# Mutations in a nanobody designed against S-adenosylmethionine decarboxylase

A helix-borne phenylalanine presents its ring to the binder at this site on S-adenosylmethionine decarboxylase from a Paracoccaceae bacterium. Around it lie nonpolar helical surfaces, charged side chains and a polar loop. All structures and binding changes described here came from a computational model, not from observation.

Target sequence: MHSHILLKATLDASNPLLTNTVFGSSFLIEWIRMNGMNIIGKPVMHKFETQKDCVNKPGGISGIALLCESHVSIHTYPEIQTIYADMFSCKILDKEKNLSFIKRYEPKSMDFDLIFRN

Starting nanobody, numbered sequentially rather than by an antibody scheme: QVQLQESGGGLVQAGGSLRLTCALSERYFRFMSSGWFRQPPGKEREFVASLLGVLGETHYTDSVKGRFTISRDNAENTLYLQMNSLKTEDTAVYYCAAQPSPYAMREETVDYWGQGTQVTVSS

Here is the predicted structure of the unmutated complex.
Amino acid sequence: MHSHILLKATLDASNPLLTNTVFGSSFLIEWIRMNGMNIIGKPVMHKFETQKDCVNKPGGISGIALLCESHVSIHTYPEIQTIYADMFSCKILDKEKNLSFIKRYEPKSMDFDLIFRN
Amino acid sequence: QVQLQESGGGLVQAGGSLRLTCALSERYFRFMSSGWFRQPPGKEREFVASLLGVLGETHYTDSVKGRFTISRDNAENTLYLQMNSLKTEDTAVYYCAAQPSPYAMREETVDYWGQGTQVTVSS
């Protein structure tokens, strides 16, 4: 059985998760660790300095981290103060634990879904 | 702009206790790793204790385990080091440190340093 978390959240414009790859990398690593999982290698992070490559993402970041049979990702959109993230996991994830972790990043609003895939 | 200010240092007899405080001026301090380093007289600055990232995993150098306790008050943006059963070899300038990364804190990974506070343990 696999779990899939789908997250959309809005943040304060000054929240460094929107634009700073080090904070984005830290978010992915800590999200993995709080669920008792271990990352393979380091997160792959990218900072978008121009809009040429991606619509509505100037100044934003994208990142992905691999686990043995799982992944975690983030994409941020500073112009609309929004992040999209997901976690696909071979473990049964706890909804309340993961909500509590996300709330530490001070979202203004969030859409959080936990889906179990048999 | 991250500014760190230590306080609580001083002179104490061996076996005594001291509580160091570090005030941080960063709203997003709670996303960061923070910790304490010390520089004994005539020696290089060395790691003492850390509280890593948002999850707050604690780590201590072996010589202070069981005697020192690191803690953080996120509402007050304050880091503490409770130092019990002090020994003369604990005499040093103690520095508050912070970094965005949740990896182990080392002198070369720390982005922000305090000014330092002197702790002197007399026998």

That phenylalanine, target Phe23, initially met nanobody Phe31 and Met32 from CDR1 and Pro100 from CDR3. Elsewhere in CDR1, Tyr28 lay along the target's Ser14–Pro16 loop, while Arg27 and Arg30 formed salt bridges with its acidic residues. CDR2 placed Val54 and Leu55 against target Glu30 and its neighbours. Each candidate carried nanobody mutations made on the best design so far, called the template, and was compared with it.

## Arg27Gly, Tyr28Ser, Phe31Arg and Tyr103Lys

With Arg27Gly, Tyr28Ser, Phe31Arg and Tyr103Lys, predicted binding was greatly reduced. No reliable complex emerged. The mutations removed the arginine that paired with target Asp12 and Glu106, along with rings resting on target Pro16, Phe23 and Ile29. The combined loss may have unseated the nanobody, although no single mutation could be blamed.

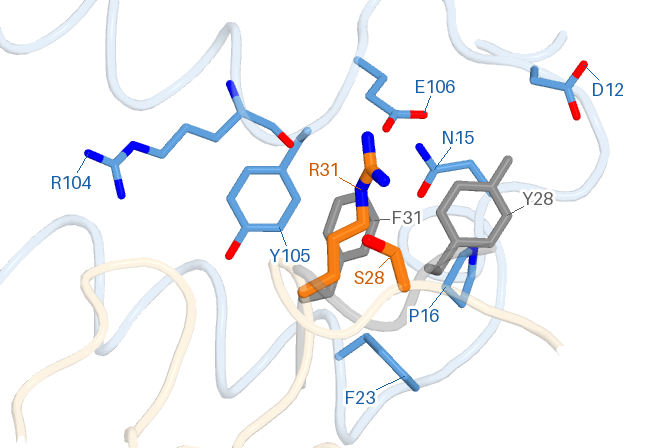
Phe31Arg and Tyr28Ser laid onto the template's pose near target Pro16, Phe23 and Tyr105, with old side chains gray, new ones orange and target residues blue. These views use one predicted model apiece and draw its polar contacts as dashes; the text goes by what most predictions agree on, which may be fewer bonds.

## Tyr28Phe and Gly53Ala

Tyr28Phe with Gly53Ala left predicted binding essentially unchanged, and the template was kept. Phe28 still lay against target Ser14, Asn15 and Pro16, but lacked the hydrogen bond to Ser14. In CDR2, Ala53 packed against target Glu30, which glycine had only grazed, while nanobody Phe31 lost contact with target Asn15. The ring at position 28 seemed to matter more than its hydroxyl, unless the alanine masked a loss.

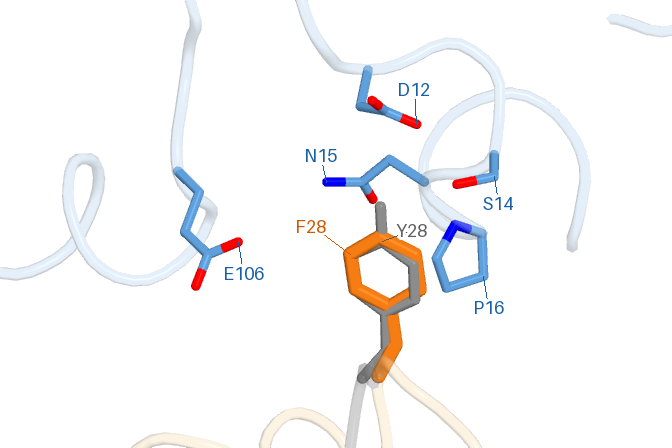
Tyr28Phe beside target Ser14, Asn15 and Pro16.

## Tyr103Ala

Tyr103Ala came out about level in the prediction and was not adopted. The CDR3 tyrosine had rested on target Ile29, whereas alanine made no lasting contact. That packing apparently contributed little.

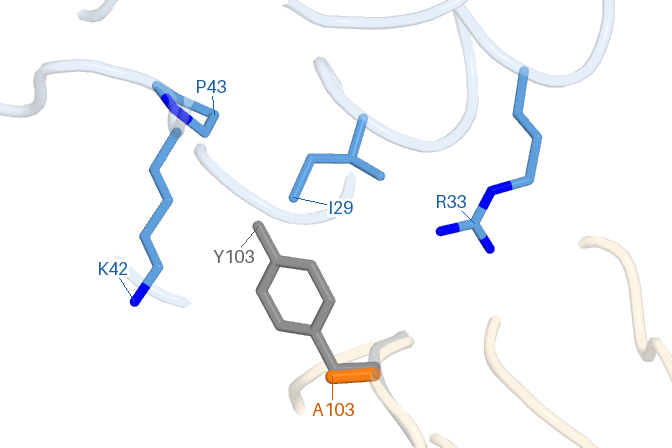
Tyr103Ala near target Ile29 and Arg33.

## Tyr28Asn, Met32Tyr, Gly53Tyr and Val54Asp

The candidate combining Tyr28Asn, Met32Tyr, Gly53Tyr and Val54Asp fell far behind in the prediction. Its position on the target was uncertain, so any explanation rested on the old contacts. Val54 had packed against target Glu30, Arg104 and Tyr105, and an aspartate there might be repelled by the glutamate. The new tyrosines may also have crowded target Phe23 and Glu30, while asparagine offered no ring to the target loop.

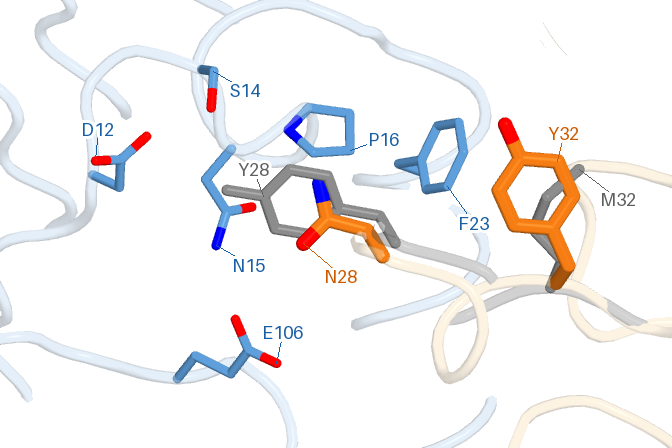
Tyr28Asn and Met32Tyr laid onto the template's pose near target Ser14, Pro16 and Phe23.

## Phe31Ile and Pro100Ile

Together, Phe31Ile and Pro100Ile were predicted to bind worse. Ile31 retained target Phe23 and Tyr105 but no longer reached Asn15 or Pro16, and nanobody Tyr28 lost its hydrogen bond to target Ser14. Ile100 covered target Val22 and Phe23 as proline had. The contacts suggested a looser CDR1, though losing proline's rigidity in CDR3 could also have contributed.

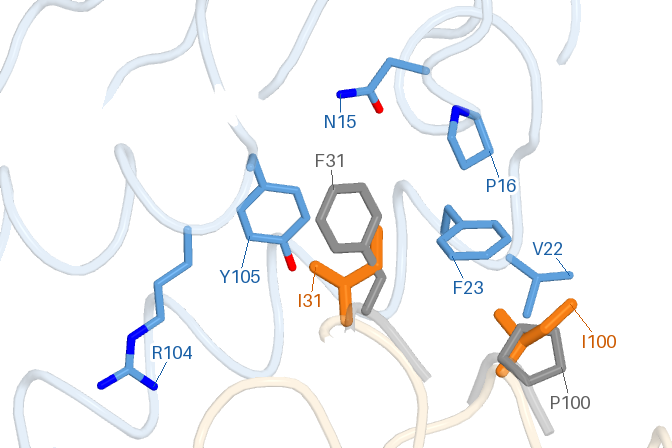
Phe31Ile and Pro100Ile around target Val22, Phe23 and Tyr105.

## Phe31Leu, Pro100Lys, Tyr103Asp and Glu107Pro

Predicted binding improved with Phe31Leu, Pro100Lys, Tyr103Asp and Glu107Pro, and this candidate became the template. Leu31 gave up target Asn15 but kept Pro16, Phe23 and Tyr105. Lys100 preserved the packing on target Val22 and Phe23, presumably through its hydrocarbon stem. Asp103 exchanged the tyrosine's contact with target Ile29 for a salt bridge to Arg33, and position 107 made no stable contact before or after. The salt bridge was a plausible source of the gain, but its contribution was not isolated.

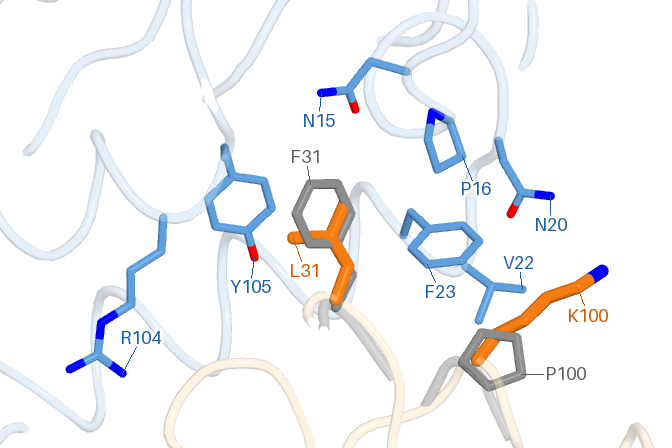
Phe31Leu and Pro100Lys beside target Pro16, Val22, Phe23 and Tyr105.

## Arg27Ile, Tyr28Gly, Leu31Val and Leu55Ser

Arg27Ile, Tyr28Gly, Leu31Val and Leu55Ser were expected to reduce affinity sharply. The model could not place this candidate with confidence. CDR1 had lost the charge that paired with target Asp12 and much of its packing surface. In CDR2, a small polar serine replaced the leucine lying against target Glu30, Met34 and Phe101, so both loops were probably weakened.

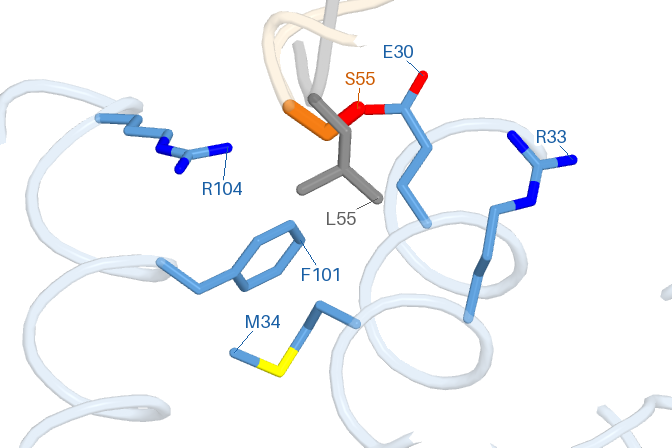
Leu55Ser near target Glu30, Met34 and Phe101.

## Tyr28Thr, Leu31Met, Leu55Tyr and Pro102Lys

A large drop in predicted binding accompanied Tyr28Thr, Leu31Met, Leu55Tyr and Pro102Lys. No dependable pose was obtained. Threonine could have covered less of the target loop, and tyrosine may have fitted poorly between target Met34 and Phe101. Lysine replaced a proline seated on target Ser26 and Glu30. These effects could not be separated from that of Met31.

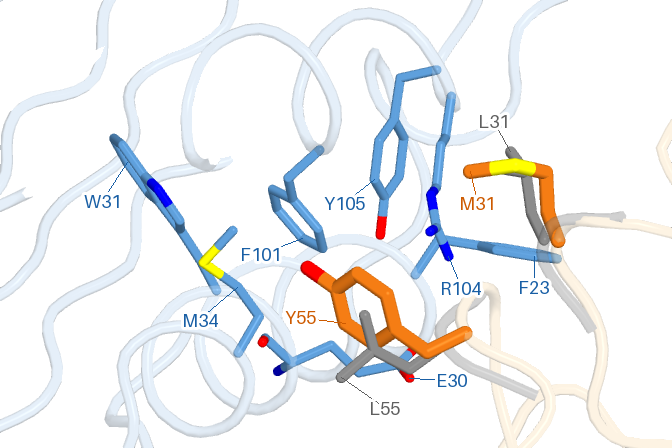
Leu55Tyr and Leu31Met laid onto the template's pose near target Phe23, Met34, Phe101 and Tyr105.

## Leu31Gln and Ala104Asp

The pair Leu31Gln and Ala104Asp came out ahead in the prediction, and both were carried forward. Gln31 lost leucine's contact with target Pro16, stayed against Phe23 and Tyr105, and gained a hydrogen bond to Asn15. A carbon stem ending in an amide suited this boundary between aromatic and polar surface. Nanobody position 104 had no persistent target contact with either residue, making glutamine the likelier contributor, although an indirect effect of the aspartate remained possible.

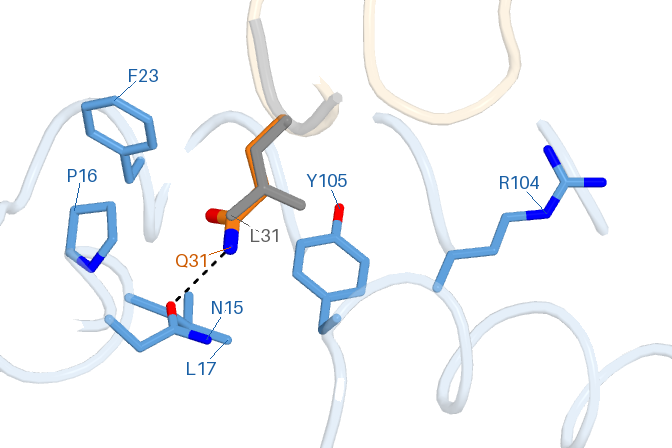
Leu31Gln among target Asn15, Phe23 and Tyr105.

## Met32Ile

Met32Ile alone reduced predicted binding. Both side chains packed on target Phe23, so the contacts did not explain the difference. Flexible, unbranched methionine may simply have fitted the ring more closely.

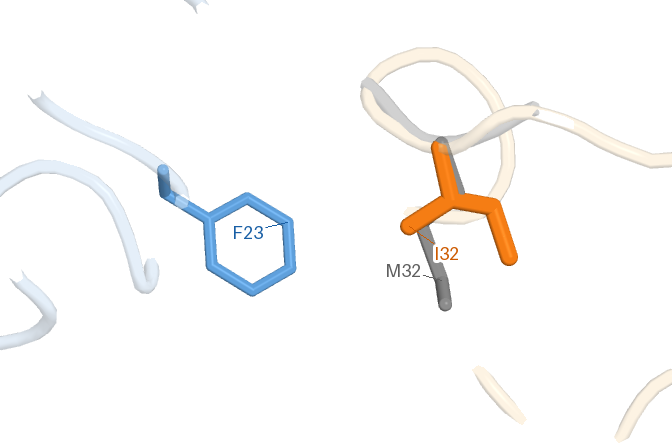
Met32Ile against target Phe23.

## Arg27Ile, Tyr28Ala, Lys100Leu and Pro102Arg

The candidate carrying Arg27Ile, Tyr28Ala, Lys100Leu and Pro102Arg was predicted to bind worse. Ile27 lost the salt bridge to target Glu106 and only brushed Ser14, while Ala28 touched Pro16 alone. Leu100 kept target Phe23 but lost Val22 and a backbone hydrogen bond to Ser26.

Arg102 added target Ile29 to proline's contacts but brought positive charge close to target Arg33. That arginine now paired with nanobody Glu57 instead of Asp103, and nanobody Val54 lost its packing on target Glu30. Repulsion and thinner packing may both have contributed.

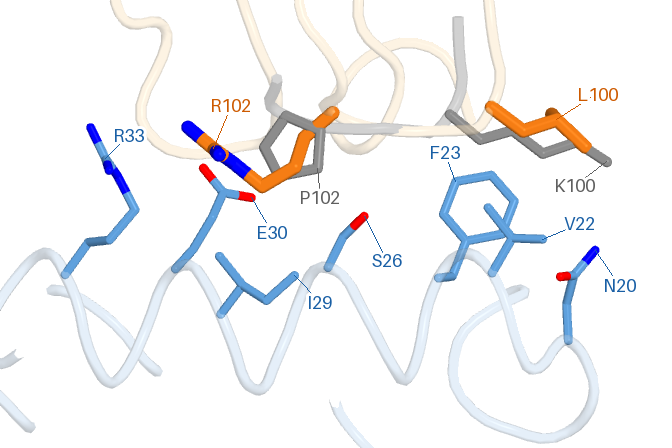
Pro102Arg and Lys100Leu near target Phe23, Ser26, Glu30 and Arg33.

## Tyr28Leu, Gly53Ala, Leu55Trp and Lys100Leu

With Tyr28Leu, Gly53Ala, Leu55Trp and Lys100Leu, the candidate came out far behind in the prediction. It had no trustworthy pose. Ala53 had been tolerated in an earlier pair, so suspicion fell more on the loss of the ring at position 28 and on tryptophan's bulk beside target Met34 and Phe101. A contribution from Leu100 could not be excluded.

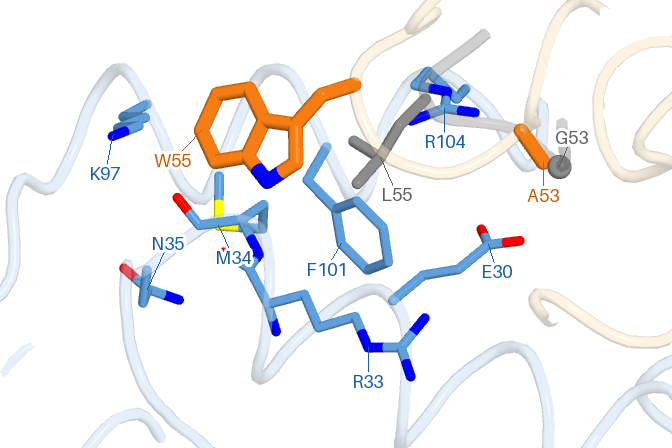
Leu55Trp and Gly53Ala near target Glu30, Met34 and Phe101.

## Tyr28Leu

On its own, Tyr28Leu greatly reduced predicted binding. Leucine retained target Pro16 but lost Ser14 and Asn15. New contacts elsewhere did not compensate: nanobody Gln31 packed on target Pro16, and the Pro102 backbone hydrogen-bonded to target Arg33. Hydrophobicity alone appeared insufficient where a flat ring had spanned the loop.

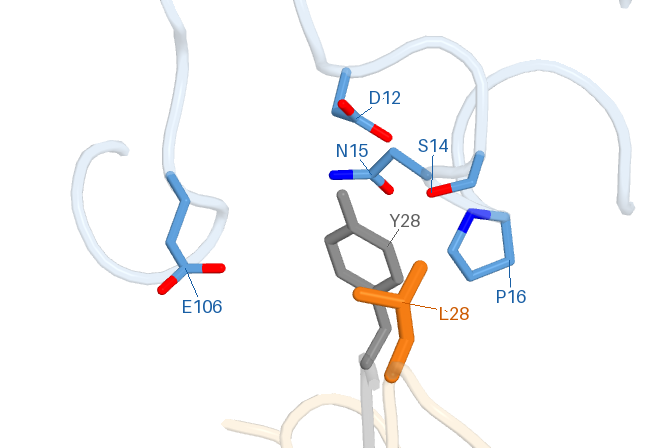
Tyr28Leu beside target Ser14, Asn15 and Pro16.

## Tyr28Pro

Tyr28Pro was predicted to bind much worse. Proline packed on target Pro16 and Phe23 but left Ser14 and Asn15, while nanobody Gln31 gained contact with Pro16. As with leucine, coverage of the loop shrank. Together with the tolerance of phenylalanine, this pointed to a need for an aromatic side chain.

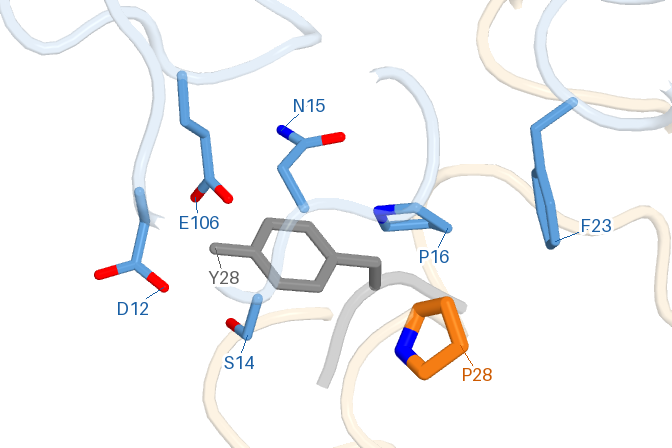
Tyr28Pro near target Ser14, Pro16 and Phe23.

## Pro102Val

Pro102Val was expected to enhance affinity and became the template. Valine kept proline's packing on target Ser26 and Glu30, added Ile29, and formed a backbone hydrogen bond to Ser26. Unlike proline, it has a backbone NH to donate, and unlike the arginine tried earlier, it brought no charge near target Arg33. Both properties may have helped.

Elsewhere, nanobody Tyr28 regained its hydrogen bond to target Ser14. Nanobody Lys100 lost its backbone bond to target Ser26, and Val54 lost packing on target Glu30 and Phe101.

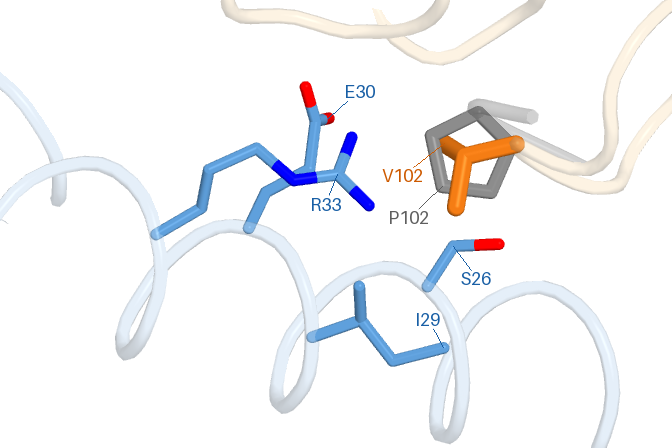
Pro102Val against target Ser26, Ile29 and Glu30.

## Leu55Phe

Predicted binding fell steeply with Leu55Phe. Phenylalanine kept the backbone hydrogen bond to target Glu30 and the contacts with Met34 and Phe101, but packed on Arg104 instead of Glu30. Nanobody Lys100 recovered its backbone bond to target Ser26. These modest shifts did not fully explain so large a loss. A close fit to leucine's shape was a reasonable inference, consistent with the serine, tyrosine and tryptophan candidates.

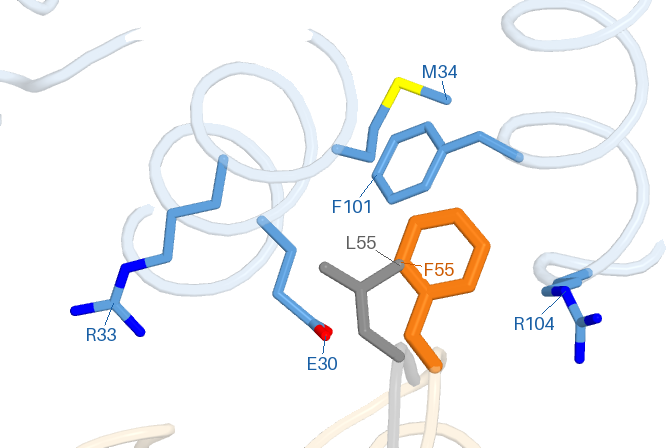
Leu55Phe among target Glu30, Met34, Phe101 and Arg104.

## Gly53Val and Gly56Ser

Gly53Val with Gly56Ser was expected to reduce affinity severely. No convincing complex was modelled. Both glycines had only skimmed target Glu30, but they flanked nanobody Val54 and Leu55, whose backbones hydrogen-bonded to it. The new side chains may have crowded the helix or distorted the CDR2 turn. The earlier tolerance of Ala53 suggested that glycine itself was not essential at that position.

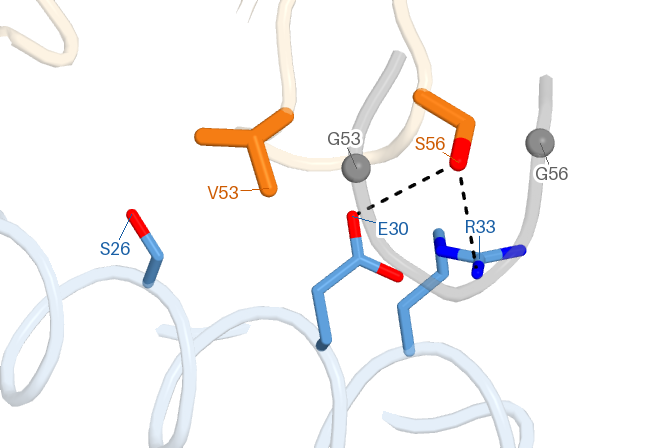
Gly53Val and Gly56Ser near target Ser26, Glu30 and Arg33.

## The resulting design and what the target favors

The best design was the Pro102Val candidate, which also carried Phe31Gln, Pro100Lys, Tyr103Asp, Ala104Asp and Glu107Pro relative to the start. It was predicted to bind far better than the starting nanobody, with a confidently modelled interface.

Final sequence: QVQLQESGGGLVQAGGSLRLTCALSERYFRQMSSGWFRQPPGKEREFVASLLGVLGETHYTDSVKGRFTISRDNAENTLYLQMNSLKTEDTAVYYCAAQKSVDDMRPETVDYWGQGTQVTVSS

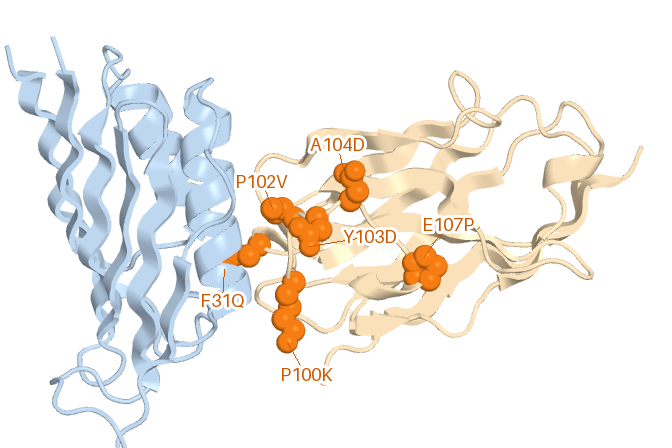
The whole final complex, with the target pale blue, the nanobody pale orange and side chains that differ from the start as orange spheres.

In CDR1, the predictions favored an aromatic ring at position 28 across target Ser14–Pro16, with the final tyrosine also hydrogen-bonding to target Asp12 and Ser14. Methionine was preferred to isoleucine at position 32 against target Phe23. Gln31, which combined aromatic contacts with a bond to target Asn15, and Arg27, paired with target Asp12, were supported only by candidates with several mutations.

In CDR2, the predictions favored leucine at position 55 against target Met34 and Phe101, within a Val54–Leu55 turn that hydrogen-bonded to target Glu30 through its backbone. In CDR3, they favored compact, uncharged valine at position 102 on target Ser26, Ile29 and Glu30, with Lys100 covering target Val22 and Phe23. Position 103 needed no ring, and its salt bridge did not feature in the final interface.

The changes most clearly disfavored were nonaromatic residues at position 28 and an aromatic residue at 55. Less certainly, the predictions argued against added bulk around the CDR2 turn and positive charge close to target Arg33.